The target was a putative pterin-4-alpha-carbinolamine dehydratase from Pseudomonadota. Its binding site was a mostly helical surface that mixed aromatic and aliphatic side chains with polar ones.

Target sequence: MSTEELRKASCQPLKGAEHRLPADQVNALLVKLPGWTLLDDGRMIGRDYRFDGFLGALSFANALGWIAEQENHHPDLELGWGYCRVRFSTHDVGGLSRNDFICAAKADALLAS

Starting minibinder, 66 residues: DPVIEALLKEARELVAKMKPSGEKSMLNDIVGNYDYISHFDGKSLTNQIARKGLRIIISDVKEMLQ

Modelled complex:
């Protein structure tokens, strides 16, 4: 899937390990999402966003929080003055699923001009 | 910033039409926070993100209300 296709896709309910993406598919998707890195022995992806201050980070977190609620797929967030660290994983598959990359693309779109 | 003010007005009107829910409560809080933020520099990255967030909210709530 292209970055554009990821951004426009909807997260789906995923149950079962068959929905876990194999490493080659994870790597192919990561190439399309510059700034995202593989974490937690390949079970998580993350990006650290930078802002000029706390209100920028909060504005981003509010928008992403709504997206996550609508997709029913939620990140772990850490924010402070000038940063928001976003982490996605899919507990129900023990690693990464398409939903992690769909939501990562949607998060990046909040910063696109 | 007339753009963000128009988006705030539309978002508030649409959210007001929603049935009581956790989603309505969350959106009231988010829109209120963006209203506060809108009093700062409209050219900032903060306000650019707020505009995108408000457009997403407006689109989603319109779909929910149809």
């Amino acid at each position: 899937m292209s970055t554009e296709e990821l951004r426009k896709a909807s997260c789906q309910p995923l149950k079962g390990a068959e929905h876990r993406l194999p490493a080659d598919q994870v790597n192919a998707l990561l190439v399309k999402l510059p700034g995202w890195t593989l974490l937690d022995d390949g079970r998580m992806i993350g990006r650290d966003y930078r802002f000029d201050g706390f209100l920028g980070a909060l504005s981003f977190a509010n928008a992403l929080g709504w997206i996550a609620e609508q997709e029913n797929h939620h990140p772990d967030l850490e924010l402070g003055w000038g940063y928001c660290r976003v982490r996605f994983s899919t507990h129900d598959v023990g690693g990464l699923s398409r939903n992690d990359f769909i939501c990562a693309a949607k998060a990046d779109a909040l910063l696109a001009s | 910033d007339p753009v963000i003010e128009a988006l705030l007005k539309e978002a508030r009107e649409l959210v007001a039409k929603m049935k009581p829910s956790g989603e309505k409560s969350m959106l009231n809080d988010i829109v209120g926070n963006y209203d506060y933020i809108s009093h700062f520099d409209g050219k900032s990255l903060t306000n650019q993100i707020a505009r995108k967030g408000l457009r997403i909210i407006i689109s989603d709530v319109k779909e929910m209300l149809q």

The binder's second and third helices lay across the target from F51 to Q70 and reached L110 to A112. All structures and binding effects described here came from computation, not experiment. Each candidate was made from the running best, initially the starting design, and compared with it.

## Candidate 1: position 23

The first substitution was E to L at position 23, in the binder's second helix, where glutamate rested against target W66 and hydrogen-bonded to Q70. The variant was predicted to bind more weakly than the running best and was dropped. It could not be placed reliably, but leucine's inability to form that hydrogen bond was a plausible cause.

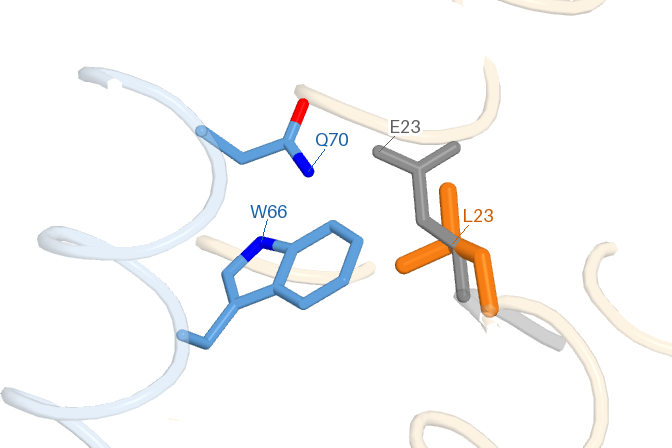
E to L at position 23, overlaid on the earlier pose, with the old side chain gray, the new one orange, and target W66 and Q70 blue. Only one of the repeated predictions is pictured each time, with dashes for its possible hydrogen bonds; the discussion ignores those that don't recur across predictions.

## Candidate 2: position 26

One turn along, M to L at position 26 replaced a methionine that touched target G65, W66 and E69. For predicted binding, the substitution was about neutral, and methionine stayed. Leucine's contacts were uncertain, though its similar size and hydrophobicity may have sufficed.

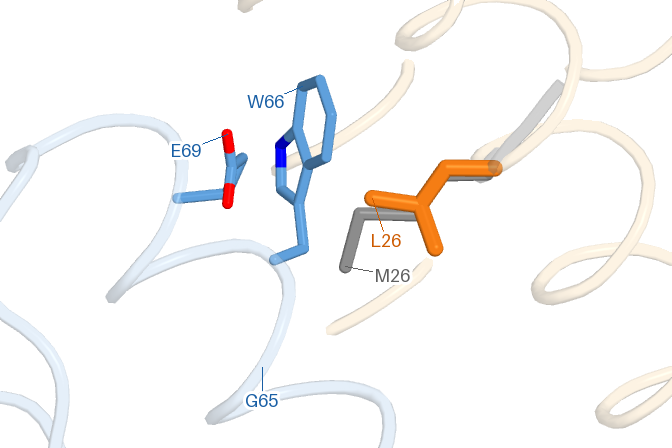
M to L at position 26, with target G65, W66 and E69.

## Candidate 3: position 56

In the third helix, I to F at position 56 altered a residue lying against target I67. Binding was computed to weaken, so isoleucine remained. No dependable structure emerged; the rigid ring may have been too bulky for the space.

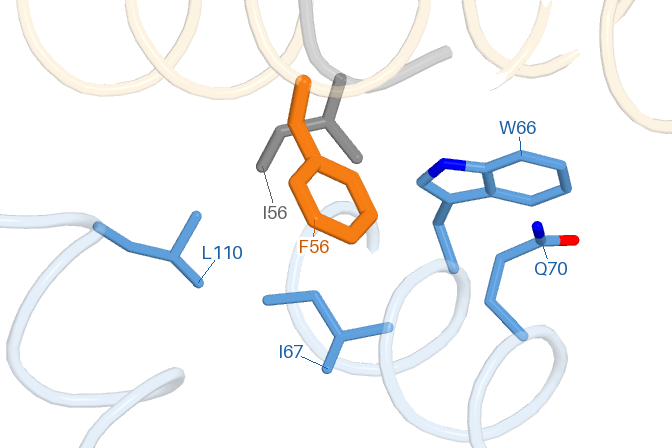
I to F at position 56, with target W66, I67, Q70 and L110.

## Candidate 4: position 52

K to H at position 52 exchanged a third-helix lysine that contacted target L110 and hydrogen-bonded to the backbone of A112. The modelled binding was looser, and lysine was kept. The new arrangement was unresolved, but histidine may have lacked the reach to meet the target backbone.

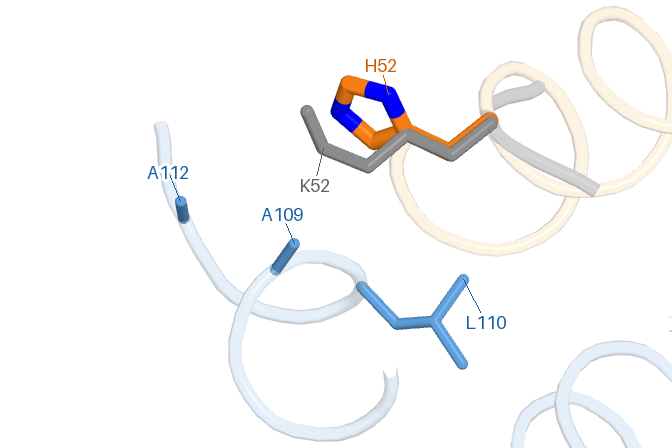
K to H at position 52, overlaid on the earlier pose, with target A109, L110 and A112.

## Candidate 5: position 23

E to K at position 23 reversed the charge of the residue touching target W66 and Q70. With lysine introduced, the predicted verdict was a large improvement, and this became the running best. Lysine preserved the packing on target W66 and the hydrogen bond to Q70, and it also met E69. A positive charge probably suited that acidic neighbor better than a negative one.

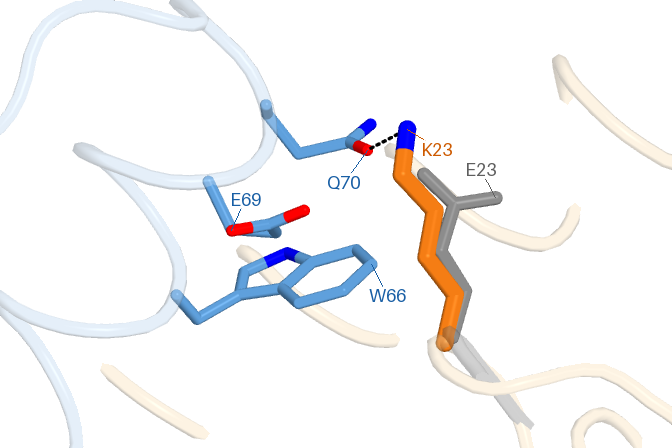
E to K at position 23, with target W66, E69 and Q70.

## Candidate 6: position 30

I to L at position 30 reshaped a second-helix side chain resting on target N62. The computed consequence for complex formation was a gain, and leucine was carried forward. It touched both N62 and W66 of the target and made a backbone hydrogen bond with N62, suggesting that branching farther from the backbone fitted better.

Elsewhere, binder Y34 traded its contacts with target S59 for packing on A63. Binder D41 replaced F40 against target L55, and binder K43 reached target D52.

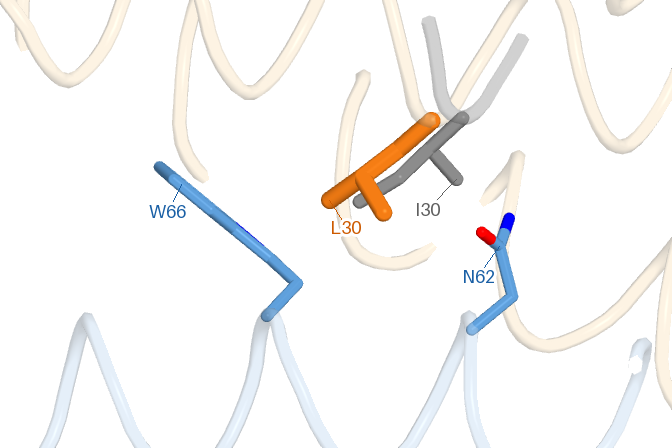
I to L at position 30, with target N62 and W66.

## Candidate 7: position 49

I to V at position 49 shortened a third-helix residue nestled against target S59, F60 and L111. The variant was expected to bind far more weakly and was set aside. Valine still met target S59 and F60 but missed L111, probably leaving a hydrophobic space underfilled. Binder D41 and K43 also lost packing, and new contacts from binder L45, T46 and M64 apparently did not compensate.

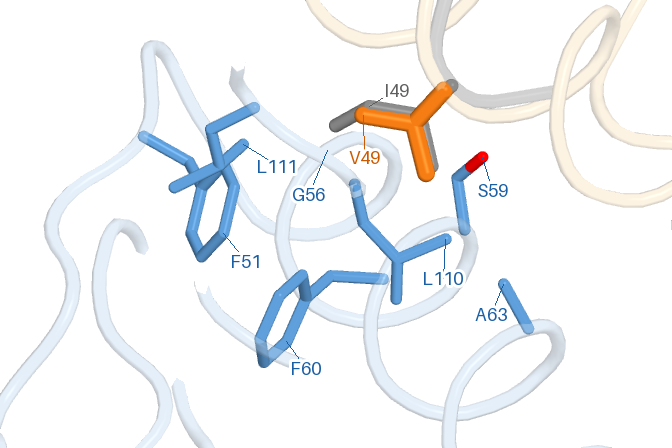
I to V at position 49, with target residues including S59, F60 and L111.

## Candidate 8: position 60

D to N at position 60 removed the charge from a third-helix aspartate that both touched and hydrogen-bonded to target W66. For predicted binding, this was severely detrimental, so aspartate stayed. No trustworthy placement was found, but the amide may have been a poorer acceptor for the tryptophan's ring NH.

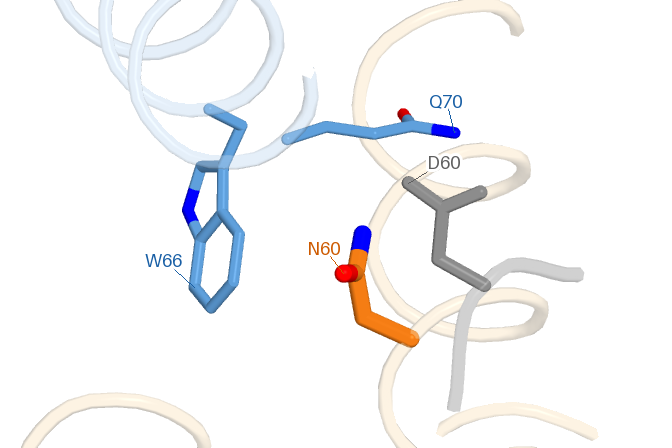
D to N at position 60, with target W66 and Q70.

## Candidate 9: position 40

F to Y at position 40 added a hydroxyl to a ring at the end of the second helix that only grazed target L55. Computed binding was essentially unchanged, and the substitution was not kept. Tyrosine made the same marginal contact, so its hydroxyl presumably found little to do.

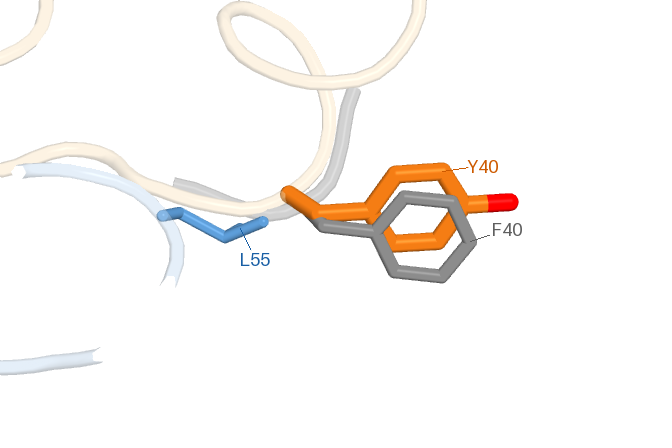
F to Y at position 40, with target L55.

## Candidate 10: position 49

I to H at position 49 put a polar ring where isoleucine met target S59, F60 and L111. The modelled binding was far looser, and isoleucine was retained. Histidine's contacts could not be established. Together with the valine result, this suggested a need for both aliphatic character and sufficient length.

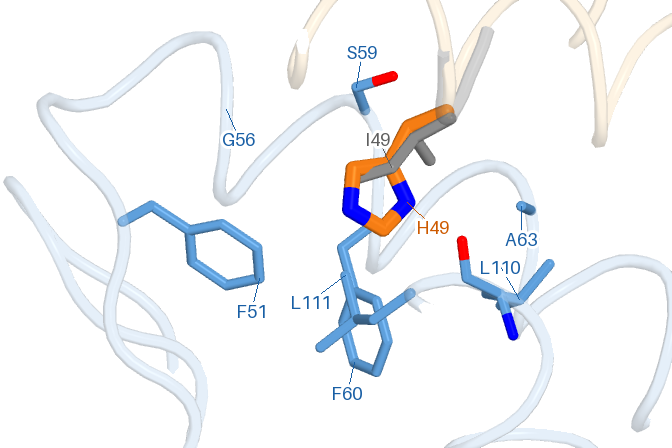
I to H at position 49, overlaid on the earlier pose, with target residues including F51, S59, F60 and L111.

## Candidate 11: position 23

K to M at position 23 replaced the lysine that lay along target W66 and hydrogen-bonded to Q70. With methionine introduced, the prediction was a large impairment, and lysine stayed. The geometry was uncertain, but methionine, like leucine earlier, offered hydrophobic bulk without a charged, hydrogen-bonding tip, which was probably what mattered.

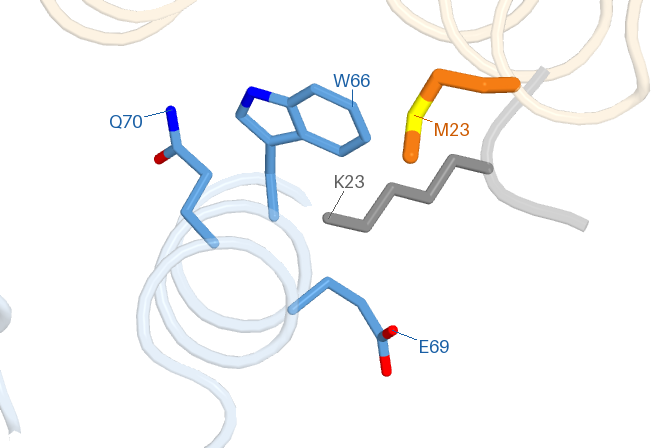
K to M at position 23, with target W66, E69 and Q70.

## Candidate 12: position 43

K to A at position 43 truncated a loop lysine that engaged target D52 through packing, a salt bridge and a hydrogen bond to its backbone. The computed consequence was a large loss of binding, so the candidate was discarded. Alanine held no consistent contact with the target, suggesting that the charge pair had anchored this loop.

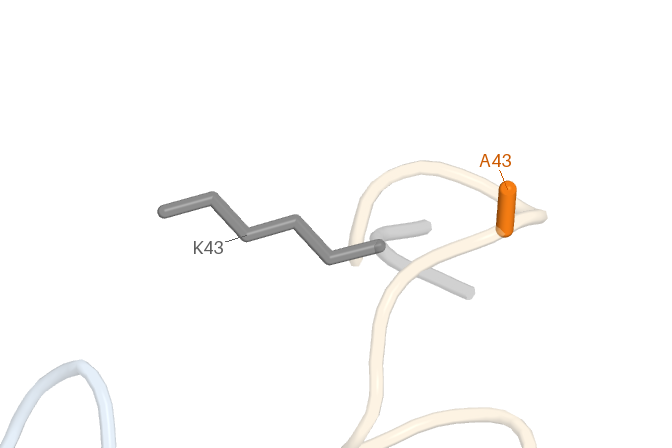
K to A at position 43, with the earlier binder overlaid on the new pose and no target residue near enough to draw.

## Candidate 13: position 46

T to I at position 46 changed a third-helix threonine that sat against target G56 and made a backbone hydrogen bond with S59. The variant was predicted to bind much more weakly, and threonine remained. The complex could not be modelled with confidence. Glycine permits a close approach, which the larger isoleucine may have obstructed.

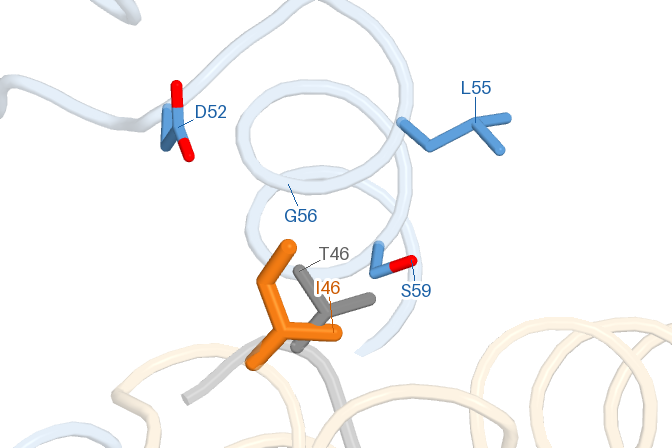
T to I at position 46, with target D52, L55, G56 and S59.

## Candidate 14: position 50

A to I at position 50 enlarged a third-helix residue that scarcely reached target S59. For predicted binding, this was beneficial, and the candidate became the running best. Isoleucine also only brushed target S59, while binder T46 lost its hydrogen bond to that serine and binder I56 lost contact with target I67. These contacts did not explain the gain; better packing within the binder was one possibility.

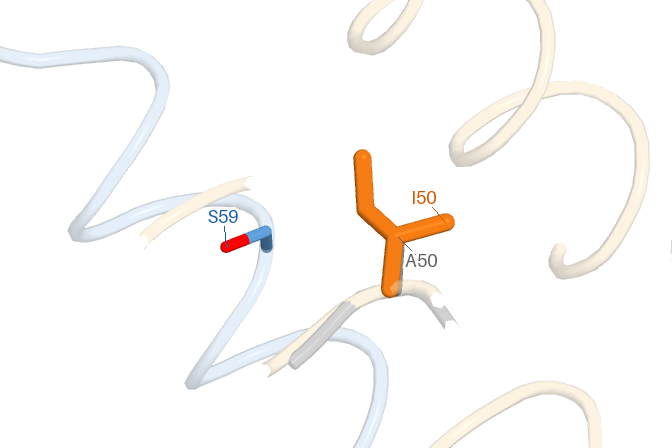
A to I at position 50, with target S59.

## Candidate 15: position 40

F to N at position 40 put a small polar residue in place of the ring skimming target L55. Binding was computed to improve, and asparagine was carried forward. Its own contact remained marginal, but binder Y36 now met target L55. Binder L45 packed against target L111, and binder Q48 hydrogen-bonded to that residue's backbone. Removing the ring, which tyrosine had preserved, may have let these residues settle closer.

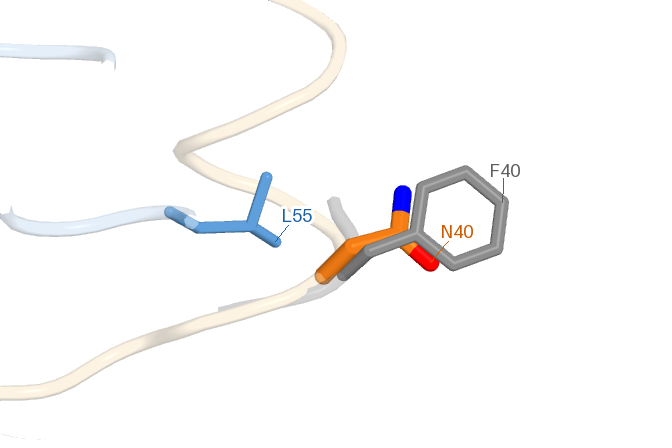
F to N at position 40, with target L55.

## Candidate 16: position 34

Y to F at position 34 removed the hydroxyl from a second-helix tyrosine that lay on target N62 and A63 and hydrogen-bonded to the A63 backbone. Modelled binding was on par with the running best, so tyrosine stayed. Phenylalanine touched target S59, N62 and A63 without that bond, and binder L30 and K52 lost hydrogen bonds to target N62 and A109, respectively. Ring packing may have offset these losses.

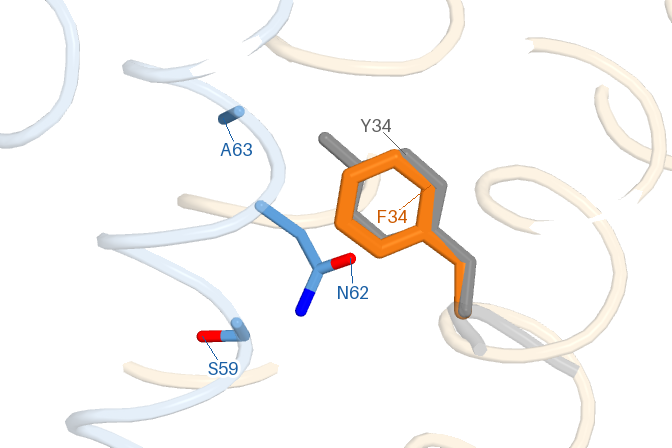
Y to F at position 34, with target S59, N62 and A63.

## Candidate 17: position 27

L to V at position 27 shortened a second-helix residue resting on target W66. With valine introduced, the predicted verdict was no appreciable change, and leucine was kept. Valine still reached the tryptophan, which apparently accepted either aliphatic partner.

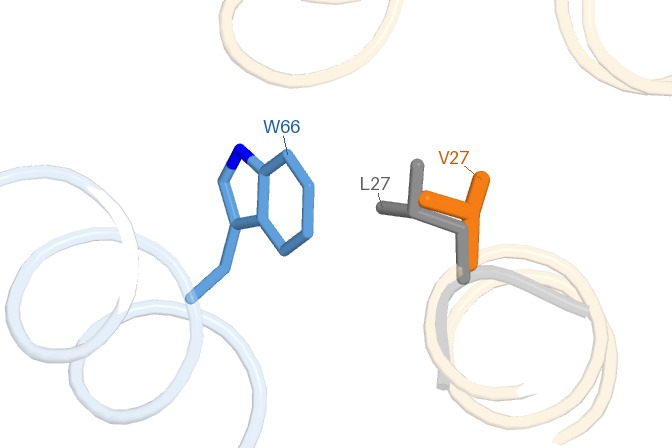
L to V at position 27, with target W66.

## The overall best design

Candidate 15 ranked best overall: DPVIEALLKEARELVAKMKPSGKKSMLNDLVGNYDYISHNDGKSLTNQIIRKGLRIIISDVKEMLQ

It carried E to K at position 23, I to L at position 30, F to N at position 40 and A to I at position 50. Its interface was confidently modelled, and its predicted binding was far better than that of the starting design.

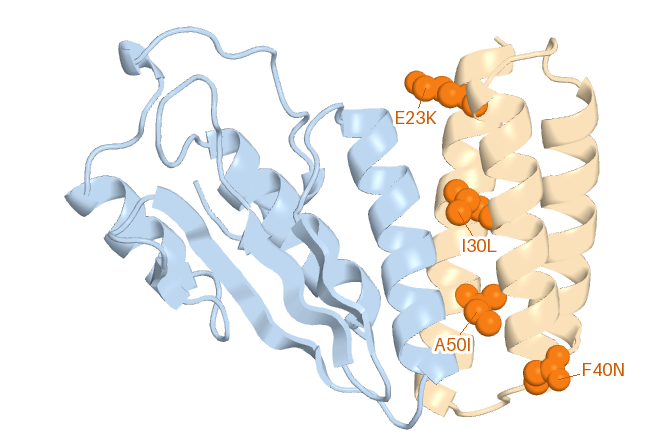
The final complex, with the target pale blue, the binder pale orange, and side chains that differ from the start as orange spheres.

## What the target wanted from a binder

Around target W66, the predictions favored hydrophobic packing flanked by charged hydrogen-bonding groups: binder K23 reaching target Q70, and binder D60 bonding to the tryptophan itself. Leucine was preferred to isoleucine at binder position 30. Nearby binder positions were more tolerant, accepting methionine or leucine at 26, leucine or valine at 27, and tyrosine or phenylalanine at 34.

Across the rest of the site, the predictions favored binder I49 against target F60 and L111, the compact binder T46 against target G56, and binder K43 beside target D52. They also preferred a long lysine at binder position 52 to reach the target backbone. At the margins, binder N40 and I50 helped, probably indirectly.

The binder changes to avoid, by these predictions, were hydrophobic residues at 23, loss of charge at 43 or 60, added bulk at 46 or 56, histidine at 52, and a shorter or polar side chain at 49.